# Fitting an antibody to the helices of cytochrome b-c1 subunit 6

How do you grip a helical surface where histidines and acids lie among greasy side chains? A binder has to cover the nonpolar patches without stranding polar groups that water would otherwise satisfy. That is the problem posed by this site on cytochrome b-c1 complex subunit 6, from Rhabditida.

The target sequence is: MSSHKEEPLEADVDQLTQYRERCADHVTEFKSILDECNDRVNSRSNTEETCHQEMADYVHHLDHCAMPKAFASLK

The starting antibody Fv is: VH: EVQLVQSGAEVKKPGSSVKVSCKASGYTLSTLFMHWVRQAPGQSLEWIGYIYPDFNALDYNQKFKNRATLTVDNPTNTAYMELSSLRSEDTAFYYCVNTAGFEYYWGQGTLVTVSS VL: DIQLTQSPSTLSASVGDRVTITCRASESLYKFDENYLTWFQQKPGKAPKLLMYAASNLASGVPSRFSGSGSGTEFTLTISSLQPDDFATYYCQQDLVLSWSFGQGTKVEVK

Computed backbone of the complex, before any changes:
Amino acid sequence: MSSHKEEPLEADVDQLTQYRERCADHVTEFKSILDECNDRVNSRSNTEETCHQEMADYVHHLDHCAMPKAFASLK
Amino acid sequence: EVQLVQSGAEVKKPGSSVKVSCKASGYTLSTLFMHWVRQAPGQSLEWIGYIYPDFNALDYNQKFKNRATLTVDNPTNTAYMELSSLRSEDTAFYYCVNTAGFEYYWGQGTLVTVSS
Amino acid sequence: DIQLTQSPSTLSASVGDRVTITCRASESLYKFDENYLTWFQQKPGKAPKLLMYAASNLASGVPSRFSGSGSGTEFTLTISSLQPDDFATYYCQQDLVLSWSFGQGTKVEVK
Repeated sequence: MSSHKEEPLEADVDQLTQYRERCADHVTEFKSILDECNDRVNSRSNTEETCHQEMADYVHHLDHCAMPKAFASLK
Repeated sequence: EVQLVQSGAEVKKPGSSVKVSCKASGYTLSTLFMHWVRQAPGQSLEWIGYIYPDFNALDYNQKFKNRATLTVDNPTNTAYMELSSLRSEDTAFYYCVNTAGFEYYWGQGTLVTVSS
Repeated sequence: DIQLTQSPSTLSASVGDRVTITCRASESLYKFDENYLTWFQQKPGKAPKLLMYAASNLASGVPSRFSGSGSGTEFTLTISSLQPDDFATYYCQQDLVLSWSFGQGTKVEVK
């Protein structure tokens, strides 16, 4: 299942970010987990809790959607 | 093109530390996952941990959690793996591995020999 | 933790043989319409080389005699007609989670 090239990206914008944005709806479970974590952390004034792992988990699955465009874009 | 170039082989004494470098070309490390994997001679591959600098995310295999340290130096686009309190069983090839989705880019490996 | 078990550990074969290697995962690797199972080939003194991704997709530059199949917890790598270049060790790997797991490896050696 080789991916085909998608629509051209905007030349002056970080291309990895653009591909990740196009794939966001594909990985809704992890998006929801991240959003819930952000809501929880942002609702508290003194917490050491972060959402770093939730962000990493989300991007990990997001990049499976965005490959192979992701590596071509990182130059 | 994406390239990962690791530092050269090292010979270490038990109880010391080693710091292996992995310099990336063709992209910026801070926006990708950098994993570290090792392989003792004649053995299987063993995951050490990952780092994702932009999210300040990292995790370690429980086996290495108190001895391994993963860092990235953004100005030099170089990742580092430091392993402390070395033992003879830490003798292995150490690999940095960049990933995004299904793409895997391996460094050439760094042999670390720990001689008693 | 996700454990991967390969079988066999060692396989003796001749050029031209059909070779089948199995990888079993302790939990399903299927998510978001993909299997998070990767195959690597490794020759002595070299870094692993990507062979198959998402269980069944051939990596760039890999000969078509290699194929992958399976879903969920059971996966198979097949070499339809073994060539001299294929004597190597093969590893399965999961990346369903960021804490990777590898199978113990299958060494394919000359009969």

All structures and outcomes here are computed, and none has been tested at the bench. Binder residues carry HC or LC for heavy or light chain, numbered sequentially along each; bare residues belong to the target. Each candidate is built on and compared with the template, the best design so far.

## 1. Light-chain acids

Should we expect LC E34S and LC D95T to boost binding? No, the prediction is about level, so the template stays. LC E34 only grazes H64, and serine makes no steady contact. Threonine keeps the hydrogen bonds of LC D95 to H60 and H64, suggesting that they need no negative charge.

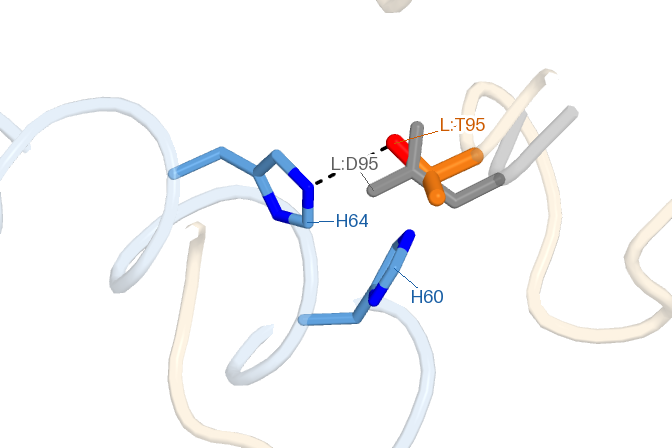
LC D95T beside H60 and H64, with the old side chain gray, the new one orange and target residues blue. Each close-up shows one of several predicted models, with close polar atoms joined by dashes; a bond that most other predictions lack is treated as absent in the text.

## 2. Heavy-chain tyrosines

Will the target be held less tightly after HC Y50I and HC Y105L? Yes, binding is predicted to weaken, and no reliable pose emerges. HC Y50 rests on A56 in the template, while HC Y105 has no steady contact. Either ring might support its loop, but the paired changes hide which matters.

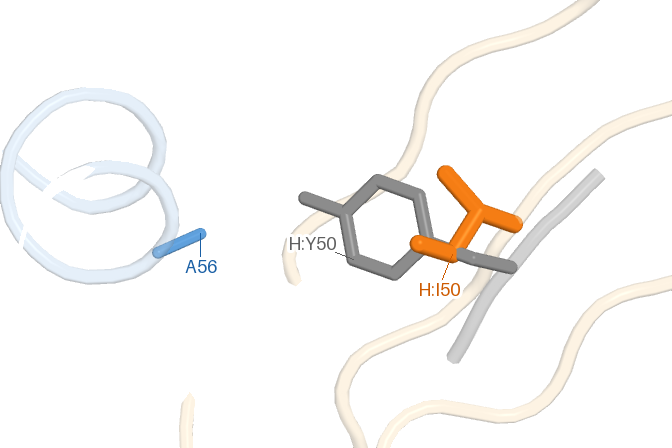
HC Y50I near A56.

## 3. The first and third heavy-chain loops

Would you agree that HC Y27H with HC E103L makes a better binder? The prediction agrees, and this becomes the template. HC E103 lies against M67; in a shifted pose, leucine reaches L9 and F71 too. Those greasy neighbors plausibly suit a hydrocarbon better than a charge. The histidine newly brushes L9 and may also contribute.

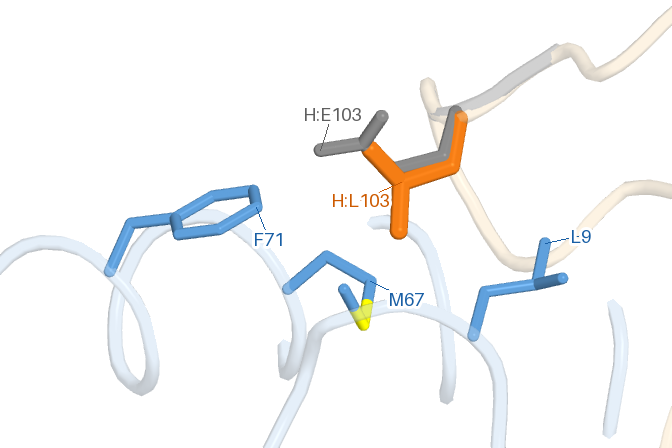
HC E103L with L9, M67 and F71, the old binder overlaid on the new pose.

## 4. A glycine in CDR-H3

Does HC G101S bind more tightly than the template? Yes, in the model, and the change is carried forward. Glycine only skims D63, H64 and M67. Serine hydrogen-bonds to the D63 backbone and leans on M67, apparently filling a small gap. The pose also shifts, giving HC L58 a backbone hydrogen bond to Q53.

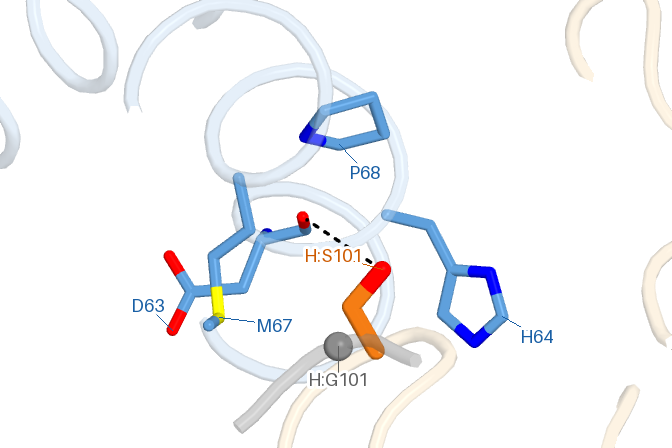
HC G101S among D63, H64, M67 and P68.

## 5. Around A56

What would you expect from HC F33L and LC L98M? Expect weaker binding. Both original residues cover A56 and H60. The new leucine has no steady contact, and methionine keeps only H60. HC Y52 replaces HC Y50 against A56, but that seemingly fails to compensate.

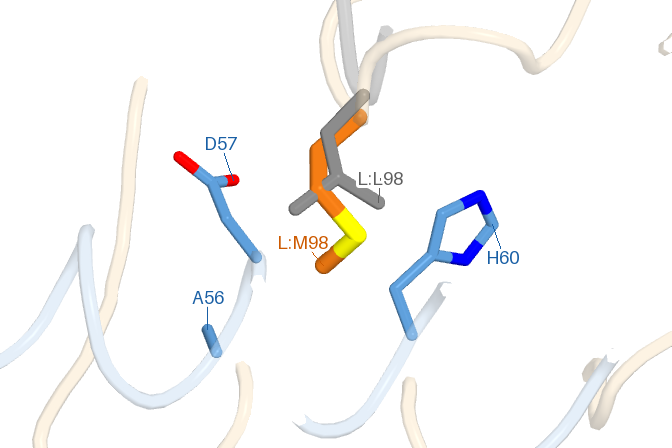
LC L98M near A56, D57 and H60.

## 6. Rings beside histidines

Should HC F33Y and LC Y36I boost binding? No, expect a steep decline, with no dependable pose. In the template, HC F33 covers A56 and H60, while LC Y36 hydrogen-bonds to H61 and lies against H61 and H64. The added hydroxyl may crowd the interface, or isoleucine may poorly replace a flat ring.

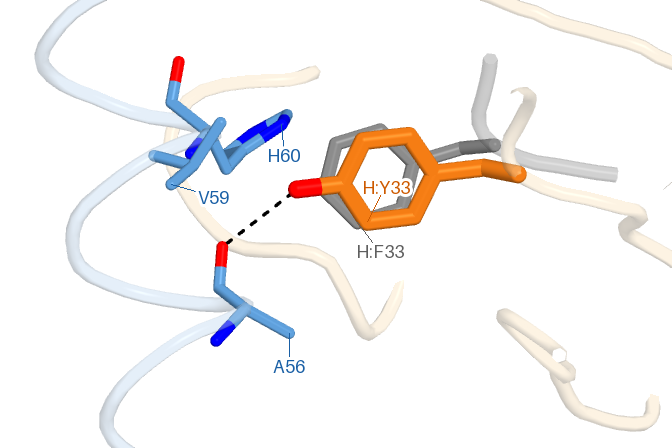
HC F33Y near A56, V59 and H60.

## 7. CDR-H2 and CDR-L1

Will HC L58T and LC K31L loosen the grip? No, it is predicted to be about equal, and the template stays. Threonine preserves the Q53 hydrogen bond, which uses the binder's backbone. LC K31 trades its salt bridge with E29 for leucine packing on F30, so that charge pair looks replaceable.

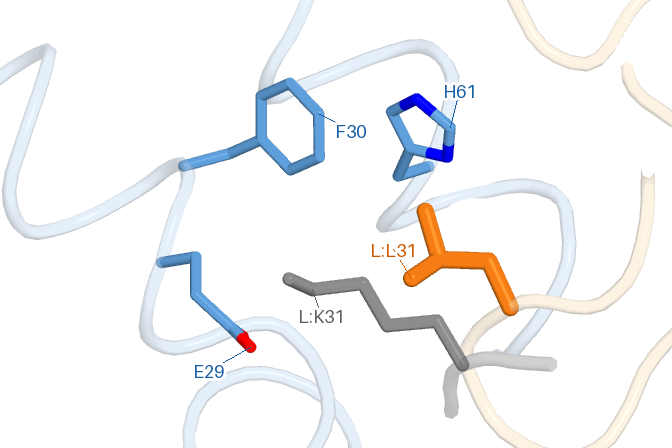
LC K31L with E29, F30 and H61.

## 8. CDR-L1 and CDR-L3

Is the candidate with LC F32Y and LC D95K a better binder? No, it is predicted to bind worse, in a different pose. Tyrosine keeps F30 and H61 and meets D57, but leaves H26 and V27. Lysine hardly reaches H60 and loses the hydrogen bonds to H60 and H64, perhaps because it is too long.

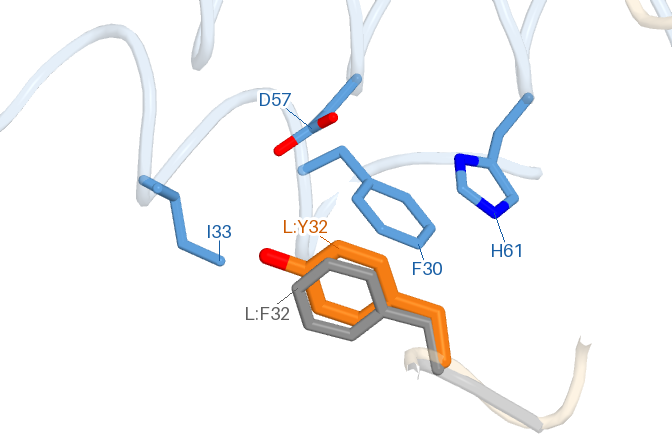
LC F32Y with F30, I33, D57 and H61, the old binder overlaid on the new pose.

## 9. Small heavy-chain residues

Do HC A57V and HC S101E tighten binding? No, the prediction is far weaker and offers no trustworthy pose. The template's alanine sits against H52, and its serine bonds to the D63 backbone. Valine could crowd the first spot, while glutamate could be repelled by D63.

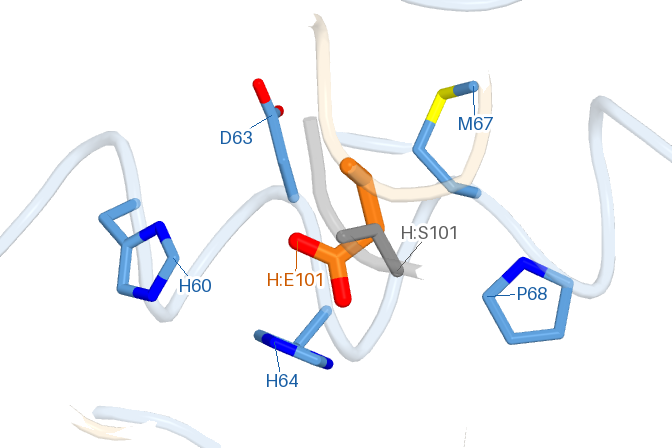
HC S101E near H60, D63, H64, M67 and P68.

## 10. A tyrosine hydroxyl

What should we expect from LC Y36F? Roughly unchanged binding is predicted, so the template stays. Phenylalanine gives up the hydrogen bond to H61 but still lies against H61 and H64. Because this change comes alone, it is good evidence that the hydroxyl is dispensable.

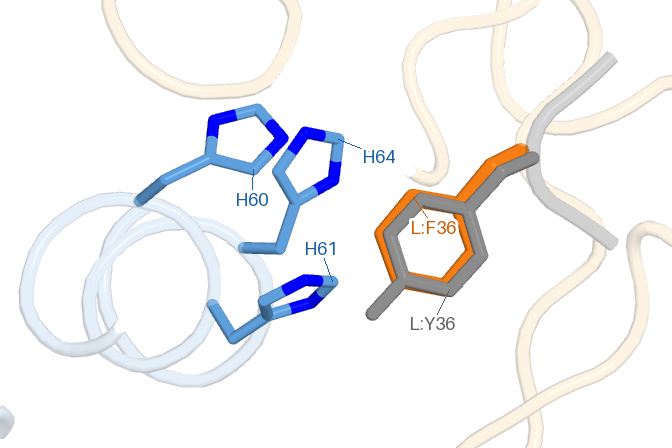
LC Y36F beside H60, H61 and H64.

## 11. CDR-H2 and CDR-L3

Should we expect a boost from HC A57L and LC L98Q? No, a large drop is predicted. The new leucine reaches beyond H52 to M55 and A56, yet polar glutamine keeps A56 and loses H60. Elsewhere, HC L58 lets go of Q53 and HC F102 of F71. Extra local contact may come at the expense of overall fit.

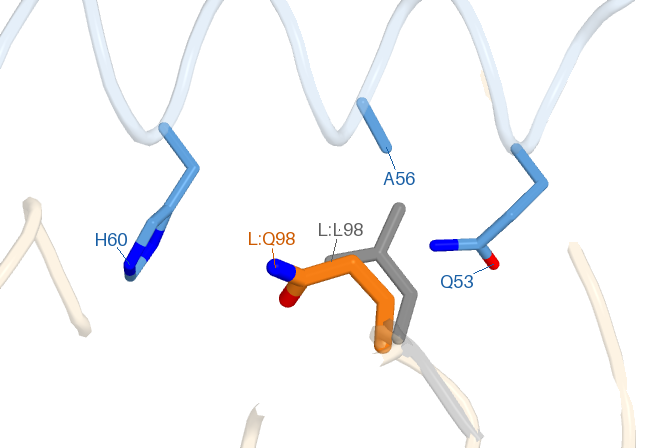
LC L98Q with Q53, A56 and H60, the old binder overlaid on the new pose.

## 12. CDR-H3 and CDR-L1

Will the target be bound less tightly after HC S101N and LC F32T? Yes, much less tightly, the model says. Threonine still touches H26, V27 and F30, but loses H61 and the backbone hydrogen bond to H26. Asparagine retains the D63 bond and M67 contact, though HC A100 leaves M67. The missing ring and added bulk are both suspects.

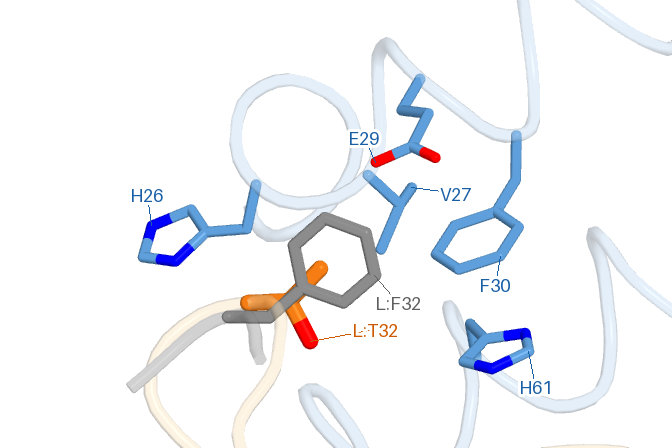
LC F32T among H26, V27, E29, F30 and H61.

## 13. CDR-H1 and CDR-L3

Would you agree that HC T31Y with LC W100L binds better? The prediction does, making this the new template. Threonine has no steady contact, whereas tyrosine reaches V13 and L16, probably shielding their nonpolar surfaces. Neither residue at LC 100 touches the target steadily, though an indirect effect is possible. The gain comes despite HC S101 losing its D63 bond.

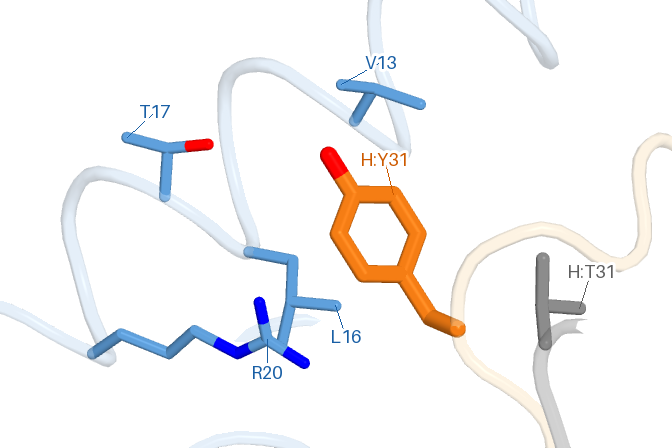
HC T31Y near V13, L16, T17 and R20.

## 14. Neighbors in CDR-H3

Does the candidate with HC S101G and HC F102W bind more tightly? No, less tightly, by prediction. HC F102 covers M67, P68 and F71, and the serine touches M67. Both replacements turn to H64 instead, forming hydrogen bonds, while HC L103 slips off M67. The new bonds apparently cannot repay the lost hydrophobic cover.

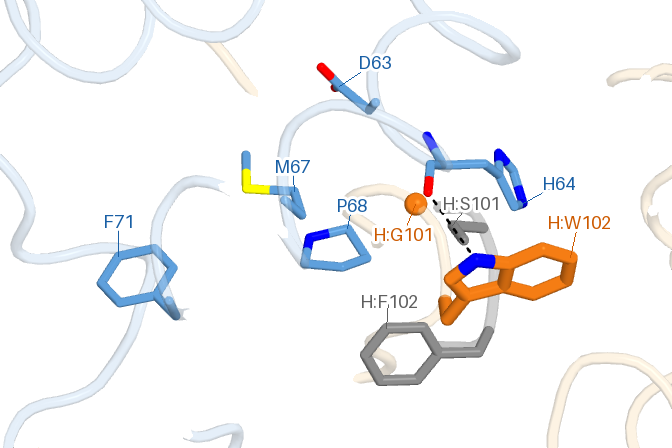
HC F102W and HC S101G with D63, H64, M67, P68 and F71.

## 15. Shorter side chains

What would you expect from HC D59S and LC L98V? Weaker binding is likely. Serine barely reaches Q53, where aspartate rests, and the neighboring HC L58 loses its hydrogen bond there. Valine keeps H60 but drops A56. Both replacements may simply be too short.

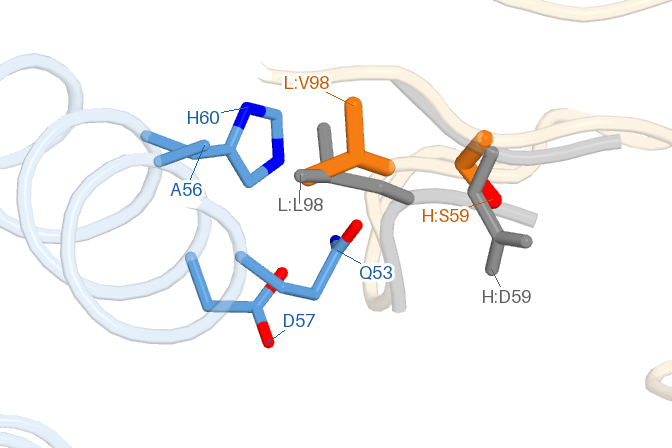
LC L98V and HC D59S near Q53, A56, D57 and H60.

## 16. Aromatics in CDR-H1

Should HC Y31W and HC F33M improve binding? No, expect little change; the template stays. Tryptophan keeps V13 but loses L16, and methionine leaves H60 and only grazes A56. HC Y52 moves onto A56 and V59, which may offset the losses, though the contacts do not clearly explain the tie.

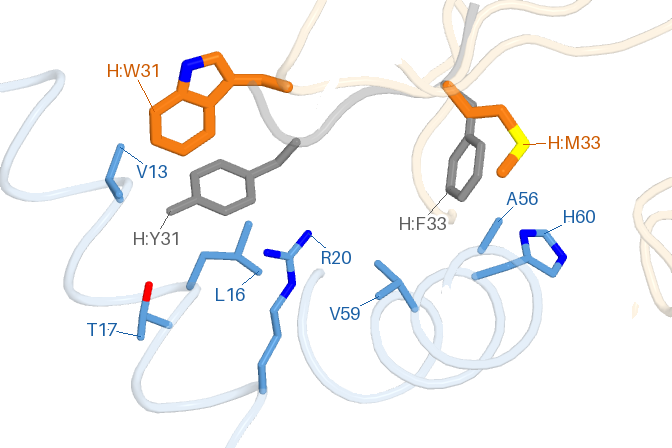
HC Y31W and HC F33M with V13, L16, T17, R20, A56, V59 and H60.

## 17. The third loop of each chain

Will HC S101Q and LC L96T weaken the hold? Yes, a weaker hold is predicted. Threonine preserves the backbone hydrogen bond that LC L96 makes to H61. Glutamine settles on H64 in place of serine's M67 and may fit less well, although the changes cannot be separated.

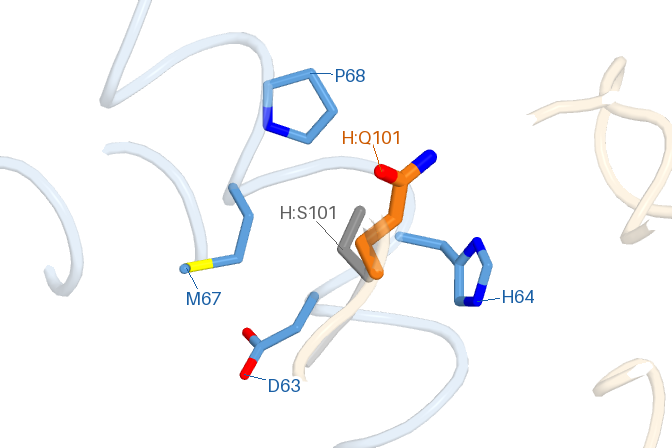
HC S101Q among D63, H64, M67 and P68.

## What this target wants

The best design is candidate 13, carrying HC Y27H, HC T31Y, HC G101S, HC E103L and LC W100L. Its interface is modelled with confidence, and its predicted binding is far better than the starting antibody's.

Its sequence is: VH: EVQLVQSGAEVKKPGSSVKVSCKASGHTLSYLFMHWVRQAPGQSLEWIGYIYPDFNALDYNQKFKNRATLTVDNPTNTAYMELSSLRSEDTAFYYCVNTASFLYYWGQGTLVTVSS VL: DIQLTQSPSTLSASVGDRVTITCRASESLYKFDENYLTWFQQKPGKAPKLLMYAASNLASGVPSRFSGSGSGTEFTLTISSLQPDDFATYYCQQDLVLSLSFGQGTKVEVK

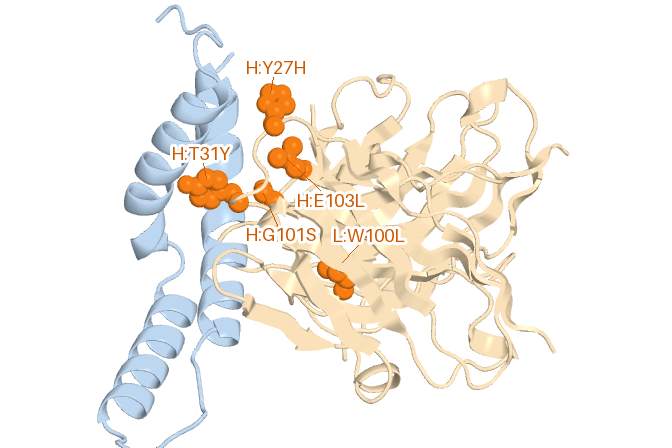
The final complex, with the target pale blue, the binder pale orange and changed side chains as orange spheres.

The predictions favor hydrophobic cover: HC F102 and HC L103 over M67 and F71, and an aromatic at HC 31 against V13. At HC 101 they favor serine, the only change shown to help on its own. Every candidate with a larger residue there fares worse, though each carries a second change.

Around the histidines, they favor phenylalanine at LC 32, either tyrosine or phenylalanine at LC 36, and a short polar residue at LC 95. LC L98 spans A56 and H60, alongside HC F33, which seems replaceable in some settings. HC Y50 and HC F55 also cover A56, while a small HC A57 sits against H52.

The E29 salt bridge and the hydrogen bond from LC Y36 to H61 look optional. On the evidence of paired changes, the predictions argue against enlarging HC A57, replacing LC F32 or LC L98, and trading the cover over M67 and F71 for extra hydrogen bonds.